# A nanobody against the helical face of a plasmid stabilization system protein

An arginine stands out from the helical surface of this plasmid stabilization system protein, offering a nanobody both a charged tip for polar partners and a long stem to pack against. Around it lie a valine, a hydrophobic patch and an aspartate.

The target sequence: MSFQVRLNKKIRSILFSLPRSHQVRIGGLIDKLSENPYPSKARFVAISSANFDIKKCKGHQTRFRVQLGEYRLIYEVDEPNQLVLILKLDTRGDAY

The starting nanobody: QVQLQESGGGLVQAGGSLRLSCAASGSYLSAPLAGWYRQAPGKQRELLASITIVHFTLYADSVKDRFTISRDNAKNTVYLQINSLKPEDTAVYYCNSSSFRRRGRIDDYWGQGTQVTVSS

Numbering runs sequentially along each chain, with no antibody scheme. The structures and the changes in binding are all computed, and none has been measured.

The arginine is the target's R20, approached at the start by the binder's CDR3 and the framework just after it. CDR2 covers the target's D31 and the patch formed by L7, L15, I30 and the stem of R12, while framework residues L47 and A60 rest on the target's F16. Each variant is made from the baseline, the best design up to that point, and compared with it.

## CDR3 beside the arginine

We begin with D108→E, which lengthens a CDR3 aspartate that forms a salt bridge with the target's R20. The substitution is predicted to boost affinity greatly, and it enters the baseline. Curiously, the glutamate only grazes R20. The binder's Y37 and S50 now hydrogen-bond to the arginine, and the backbone of I53 bonds to the target's D31, although S98 stops packing against the target's V24. My reading is that giving up the salt bridge lets R20 settle among other partners and the whole interface seat better.

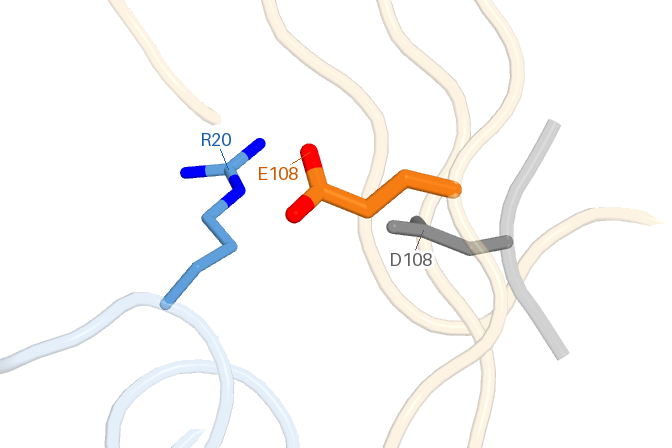
D108→E beside the target's R20, with the old side chain in gray, the new one in orange and target residues in blue. Only one of the repeated predictions is pictured each time, with dashes for its possible hydrogen bonds; the text counts only contacts that most of the models share.

Nearby in CDR3, I106→F replaces an isoleucine lying against the target's R20, S21 and V24. Carrying it, the binder is improved in predicted binding, so F106 is kept. The ring stays on R20 and S21 but leaves V24, and the binder's F100 picks up S21. The side chain may simply fit this spot better than one that branches next to the backbone, though the contacts alone do not show why.

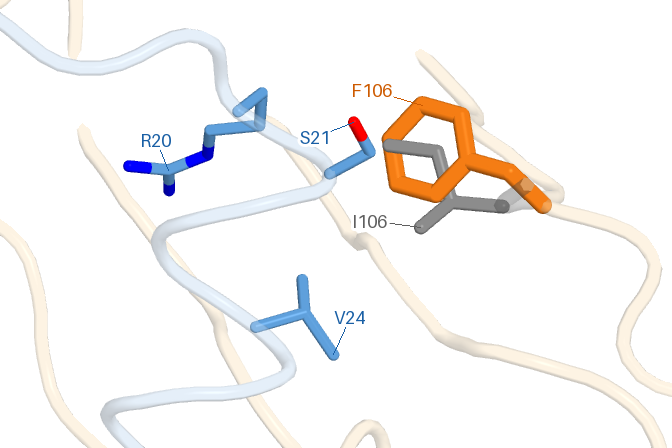
I106→F with the target's R20, S21 and V24.

## CDR1 and the adjoining sheet

P32→L changes a CDR1 proline that just brushes the target's V24. Relative to the baseline, the modelled interaction is neither stronger nor weaker, and the proline stays. Leucine reaches the target's V24 and S48, while the binder's F56 loses touch with the target's L15. Extra packing at this edge seems to be worth little, or is offset by the loss elsewhere.

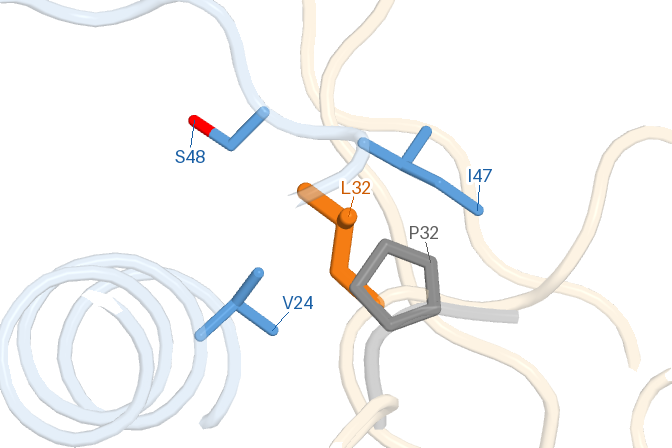
P32→L with the target's V24, I47 and S48.

At the end of CDR1, G35→D puts an acid in place of a glycine lying at the limit of contact with the target's R20. The prediction is a far worse binder. No reliable bound arrangement emerges, so there are no new contacts to inspect. An aspartate near an arginine looks attractive on paper, but I suspect R20 needs the space that glycine leaves open.

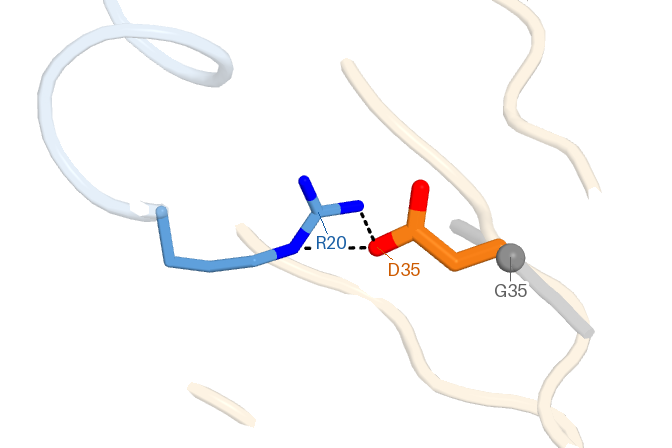
G35→D beside the target's R20.

S50→G/L58→M alters CDR2 at a serine that hydrogen-bonds to the target's R20 and a leucine that sits on its R12 and L15. The pair severely compromises predicted affinity. Glycine makes no lasting contact, and methionine shifts to L15 and F16. The binder's L33 and N96 also let go of R20, and its F56 trades the target's L15 for V5. A salt bridge from E108 to R20 and contact between F106 and the target's V24 do not compensate. Both regions appear disturbed, and we cannot divide the blame between the substitutions.

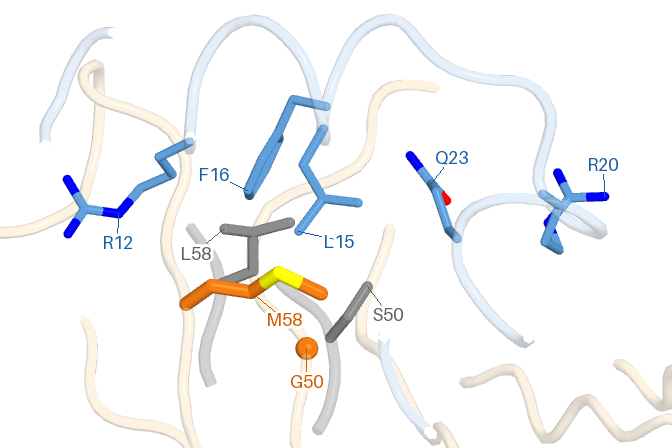
S50→G/L58→M with the target's R12, L15, F16, R20 and Q23.

## The central helix and the hydrophobic patch

F100→V trims a CDR3 ring that lies across the target's S21, V24 and R25. With valine here, the binder is essentially unchanged in computed binding, and the baseline stands. The smaller residue retains V24 and R25, while the binder's N96 and S98 lose their hydrogen bonds to the target's R20. Apparently neither the ring nor those bonds matter much.

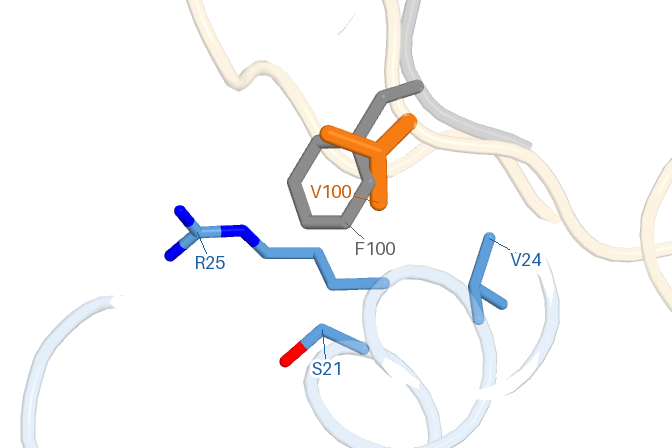
F100→V with the target's S21, V24 and R25.

In CDR2, F56→S takes the ring from a phenylalanine set among the target's L7, L15 and I30. This makes the predicted interaction much weaker. The model no longer places the nanobody with confidence. A small hydroxyl side chain cannot cover those aliphatic residues, so the likely cause is the loss of a hydrophobic anchor.

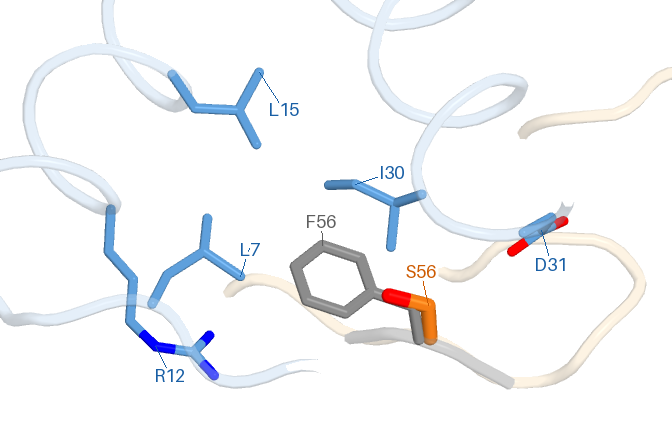
F56→S laid onto the earlier design's pose, with the target's L7, R12, L15, I30 and D31.

G35→S returns to the binder's glycine at the fringe of the target's R20, this time with a small neutral side chain. The result is a worse binder by prediction. Serine does hydrogen-bond to R20, and the binder's E108 forms a salt bridge with it, so the contacts look richer. Since both serine and aspartate fare badly, I infer that a side chain here crowds the arginine out of its preferred position.

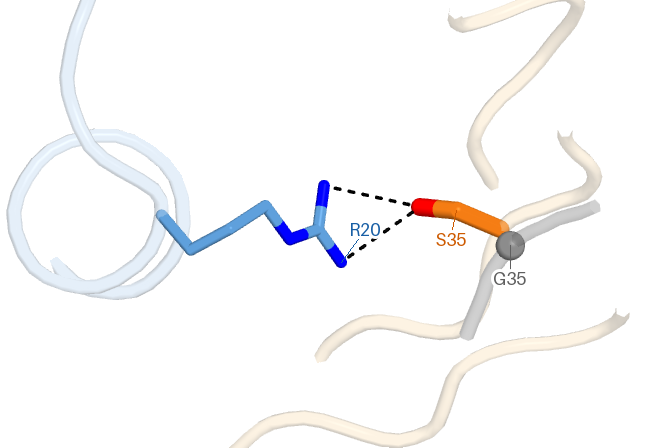
G35→S beside the target's R20.

F100→R puts a positive charge where the binder's ring meets the target's S21, V24 and R25. The substitution largely spares predicted affinity and is not retained. The new arginine packs against R25, bringing like charges close together. That this is tolerated, as valine is, suggests a forgiving position where the charged tips can remain solvated.

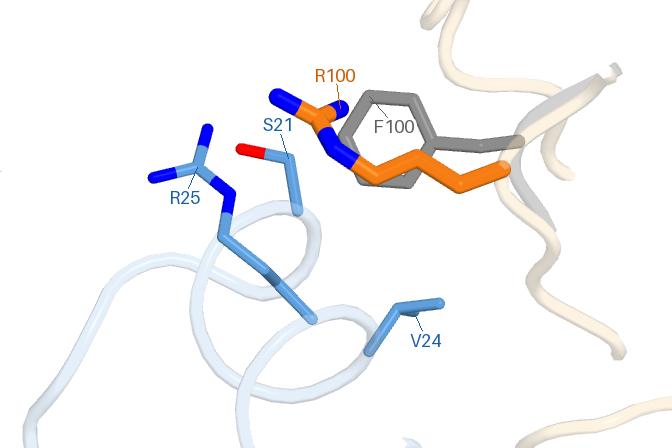
F100→R with the target's S21, V24 and R25.

S50→Y/L58→E enlarges the binder's serine that bonds to the target's R20 and puts a charge in place of the leucine on its R12 and L15. Carrying both, the binder is badly impaired in predicted binding. Its position on the target becomes uncertain. Tyrosine could crowd R20, and glutamate is a poor cover for L15 even with R12 nearby, but either or both could be responsible.

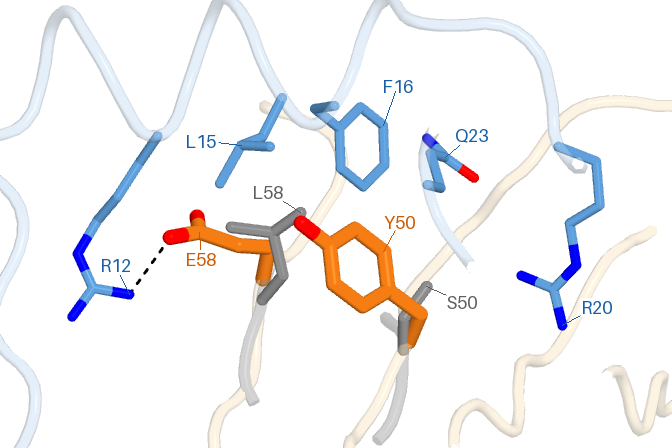
S50→Y/L58→E with the target's R12, L15, F16, R20 and Q23.

## The side chains around R20 and V24

E108→W introduces an indole where the CDR3 glutamate lightly touches the target's R20. Relative to the baseline, the computed interaction is much weaker. No convincing complex is obtained. Tryptophan can stack well on arginine, but here its bulk may obstruct the approach, or the lost negative charge may matter even without a direct salt bridge.

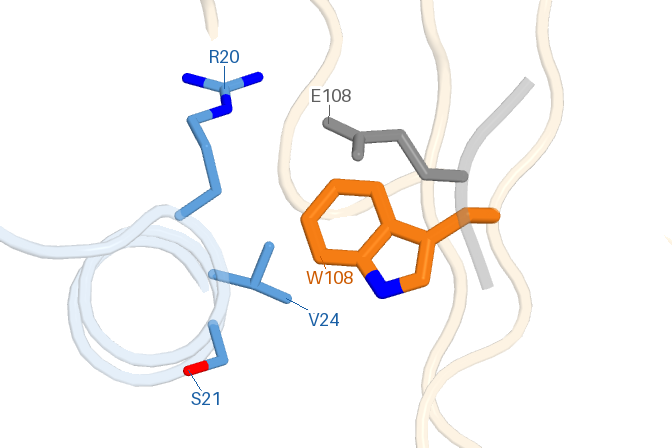
E108→W with the target's R20, S21 and V24.

F106→P replaces the CDR3 ring resting on the target's R20 and S21. This gives a far worse predicted binder. Proline touches S21 and V24 but not R20; the binder's S98 also loses its hydrogen bond to R20, and F100 comes off S21. Proline probably lacks the reach to cover the arginine, and its constrained backbone may distort the loop.

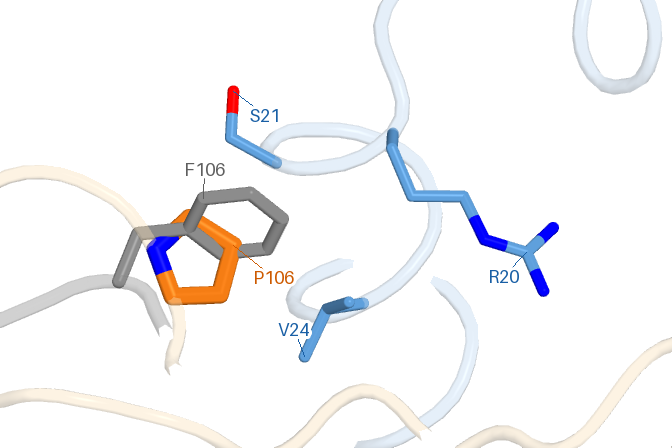
F106→P with the target's R20, S21 and V24.

L33→G removes a CDR1 side chain that lies against the target's R20, Q23 and V24. In the prediction, the substitution spares affinity, and the baseline keeps its leucine. Glycine scarcely reaches R20 and V24, and the binder's S50, N96 and S98 all lose hydrogen bonds to R20. Its F106 gains contact with V24, which may compensate in part, but the contacts do not really explain so mild a result.

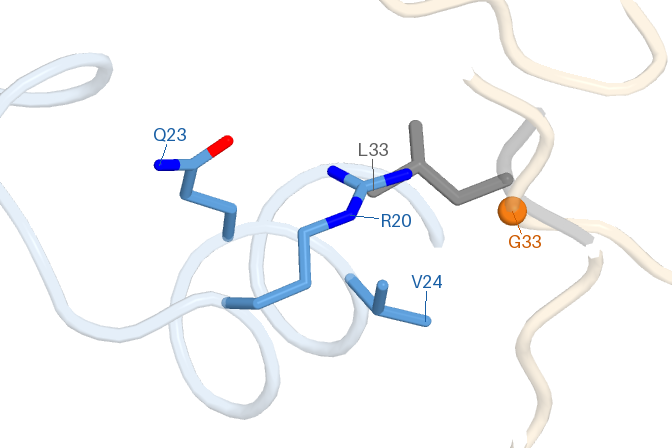
L33→G with the target's R20, Q23 and V24.

## The two flanks of the site

V54→K/F100→I changes a CDR2 valine lying on the target's D31 along with the CDR3 phenylalanine on its S21, V24 and R25. With this pair, the binder is improved in modelled binding, and both substitutions join the baseline. Lysine packs along the target's D31 and E35, forms a salt bridge with E35 and bonds to D31 through its backbone. Isoleucine keeps the ring's partners, while the binder's N96 loses its bond to R20. A better polar match to the acidic flank is a plausible reason, but neither substitution is tested alone.

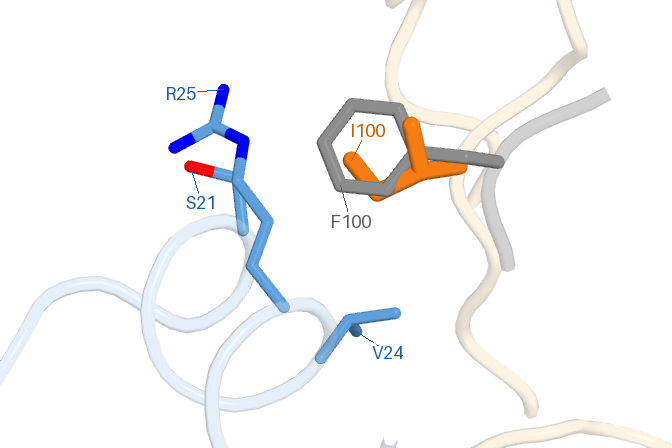
The F100→I substitution with the target's S21, V24 and R25.

L33→F puts a ring in place of the CDR1 leucine on the target's R20, Q23 and V24. It leaves the predicted interaction neither stronger nor weaker, and is set aside. Phenylalanine touches the same residues as leucine. Taken with the glycine variant, this suggests that side-chain size matters little at this position, despite its central location.

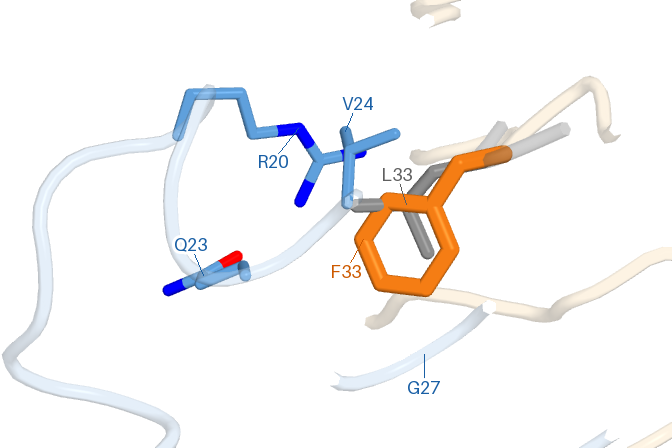
L33→F with the target's R20, Q23, V24 and G27.

F106→L exchanges the CDR3 ring on the target's R20 and S21 for an aliphatic side chain. There is no appreciable change in predicted binding, so phenylalanine remains. Leucine keeps the same partners, and the binder's N96 regains its hydrogen bond to R20. Aromaticity therefore seems unnecessary. Unlike isoleucine and proline, both leucine and phenylalanine branch one carbon farther out than the β carbon, which may be what suits this surface.

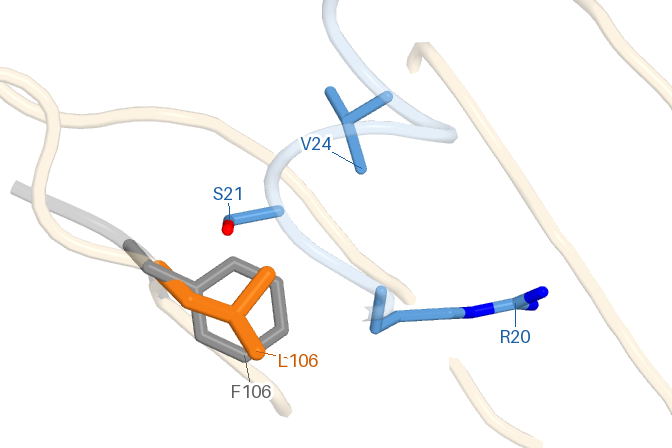
F106→L with the target's R20, S21 and V24.

## Along CDR2

F56→D/L58→N makes polar both the binder's phenylalanine, now on the target's L7 and I30, and its leucine on R12 and L15. Together they compromise computed affinity severely. The model finds no dependable way to seat the binder. Stripping the hydrophobic cover from the patch is the likely cause, in keeping with F56→S, though the share due to position 58 is unknown.

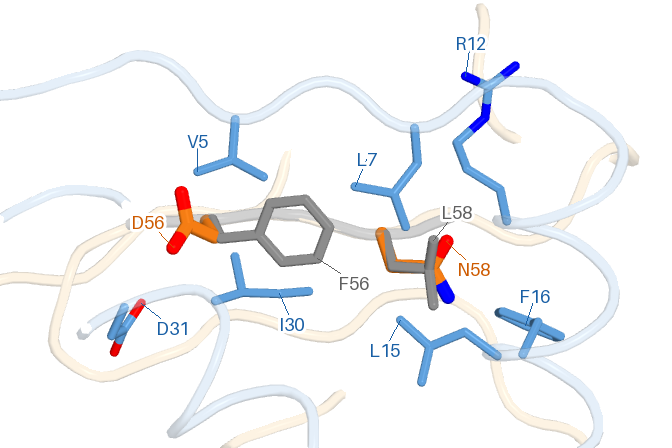
F56→D/L58→N laid onto the earlier design's pose, with the target's L7, R12, L15, F16 and I30 among the residues shown.

T52→N replaces a CDR2 threonine that fits against the target's G27 and D31 and hydrogen-bonds to D31. Carrying asparagine, the binder is impaired in predicted binding. The side-chain bond to D31 survives, but the packing goes, as do the backbone bonds from the binder's I53 and K54 to D31. A restored bond between its N96 and the target's R20 does not make up for this. Threonine's compact shape probably lets the loop sit close enough for its backbone to engage the aspartate.

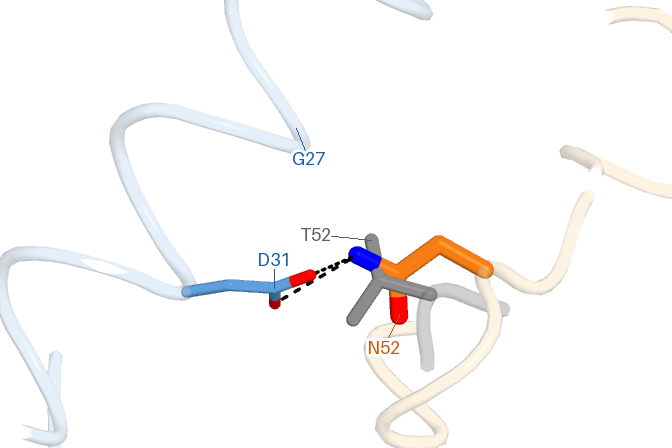
T52→N with the target's G27 and D31.

K54→S shortens the CDR2 lysine that pairs with the target's E35 and holds D31 through packing and a backbone bond. Relative to the baseline, the modelled interaction is about as strong, and lysine stays. Serine keeps the backbone bond and the packing on D31, and hydrogen-bonds to the target's D31 and S34. The salt bridge thus appears replaceable by short-range polar contacts.

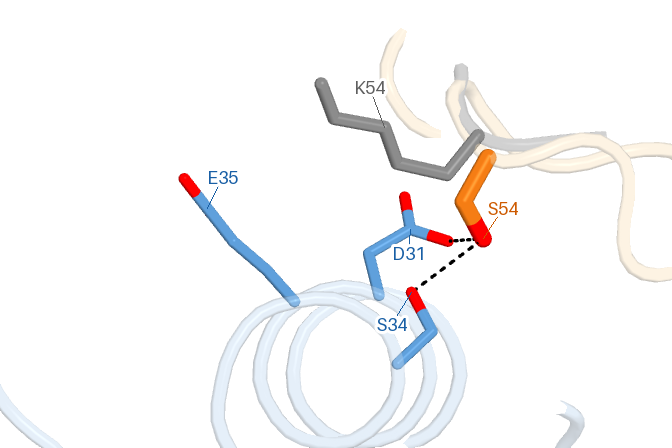
K54→S with the target's D31, S34 and E35.

## The whole interface

The best design carries V54→K/F100→I/I106→F/D108→E. It is predicted to bind far better than the starting nanobody, with a confidently modelled interface.

Its sequence: QVQLQESGGGLVQAGGSLRLSCAASGSYLSAPLAGWYRQAPGKQRELLASITIKHFTLYADSVKDRFTISRDNAKNTVYLQINSLKPEDTAVYYCNSSSIRRRGRFDEYWGQGTQVTVSS

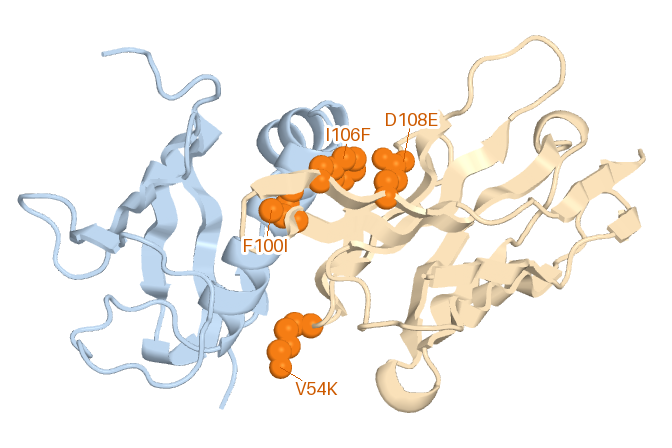
The final complex, with the target in pale blue, the binder in pale orange and the side chains that differ from the start as orange spheres.

The predictions favor a binder that gives the target's R20 room and surrounds it with neutral hydrogen-bonding partners, here Y37 and S50. They prefer glycine at binder position 35, phenylalanine or leucine at 106, and glutamate at 108. A direct salt bridge to R20 is no guide to predicted affinity, since it appears in the starting design and in variants that fall behind.

On the hydrophobic patch, they favor a large nonpolar residue, the binder's F56, against the target's L7 and I30. L58 beside it and S50 are sensible to keep, though both are only ever changed in pairs. The framework contacts with the target's F16 persist but are untested. At the target's D31, the preference is for a compact T52 and backbone hydrogen bonds from CDR2, with lysine or serine equally acceptable at 54.

Binder positions 32, 33 and 100 tolerate the alternatives tried. What the predictions argue against is adding a side chain at 35, putting tryptophan at 108, proline at 106 or asparagine at 52, or leaving the hydrophobic patch facing small polar residues.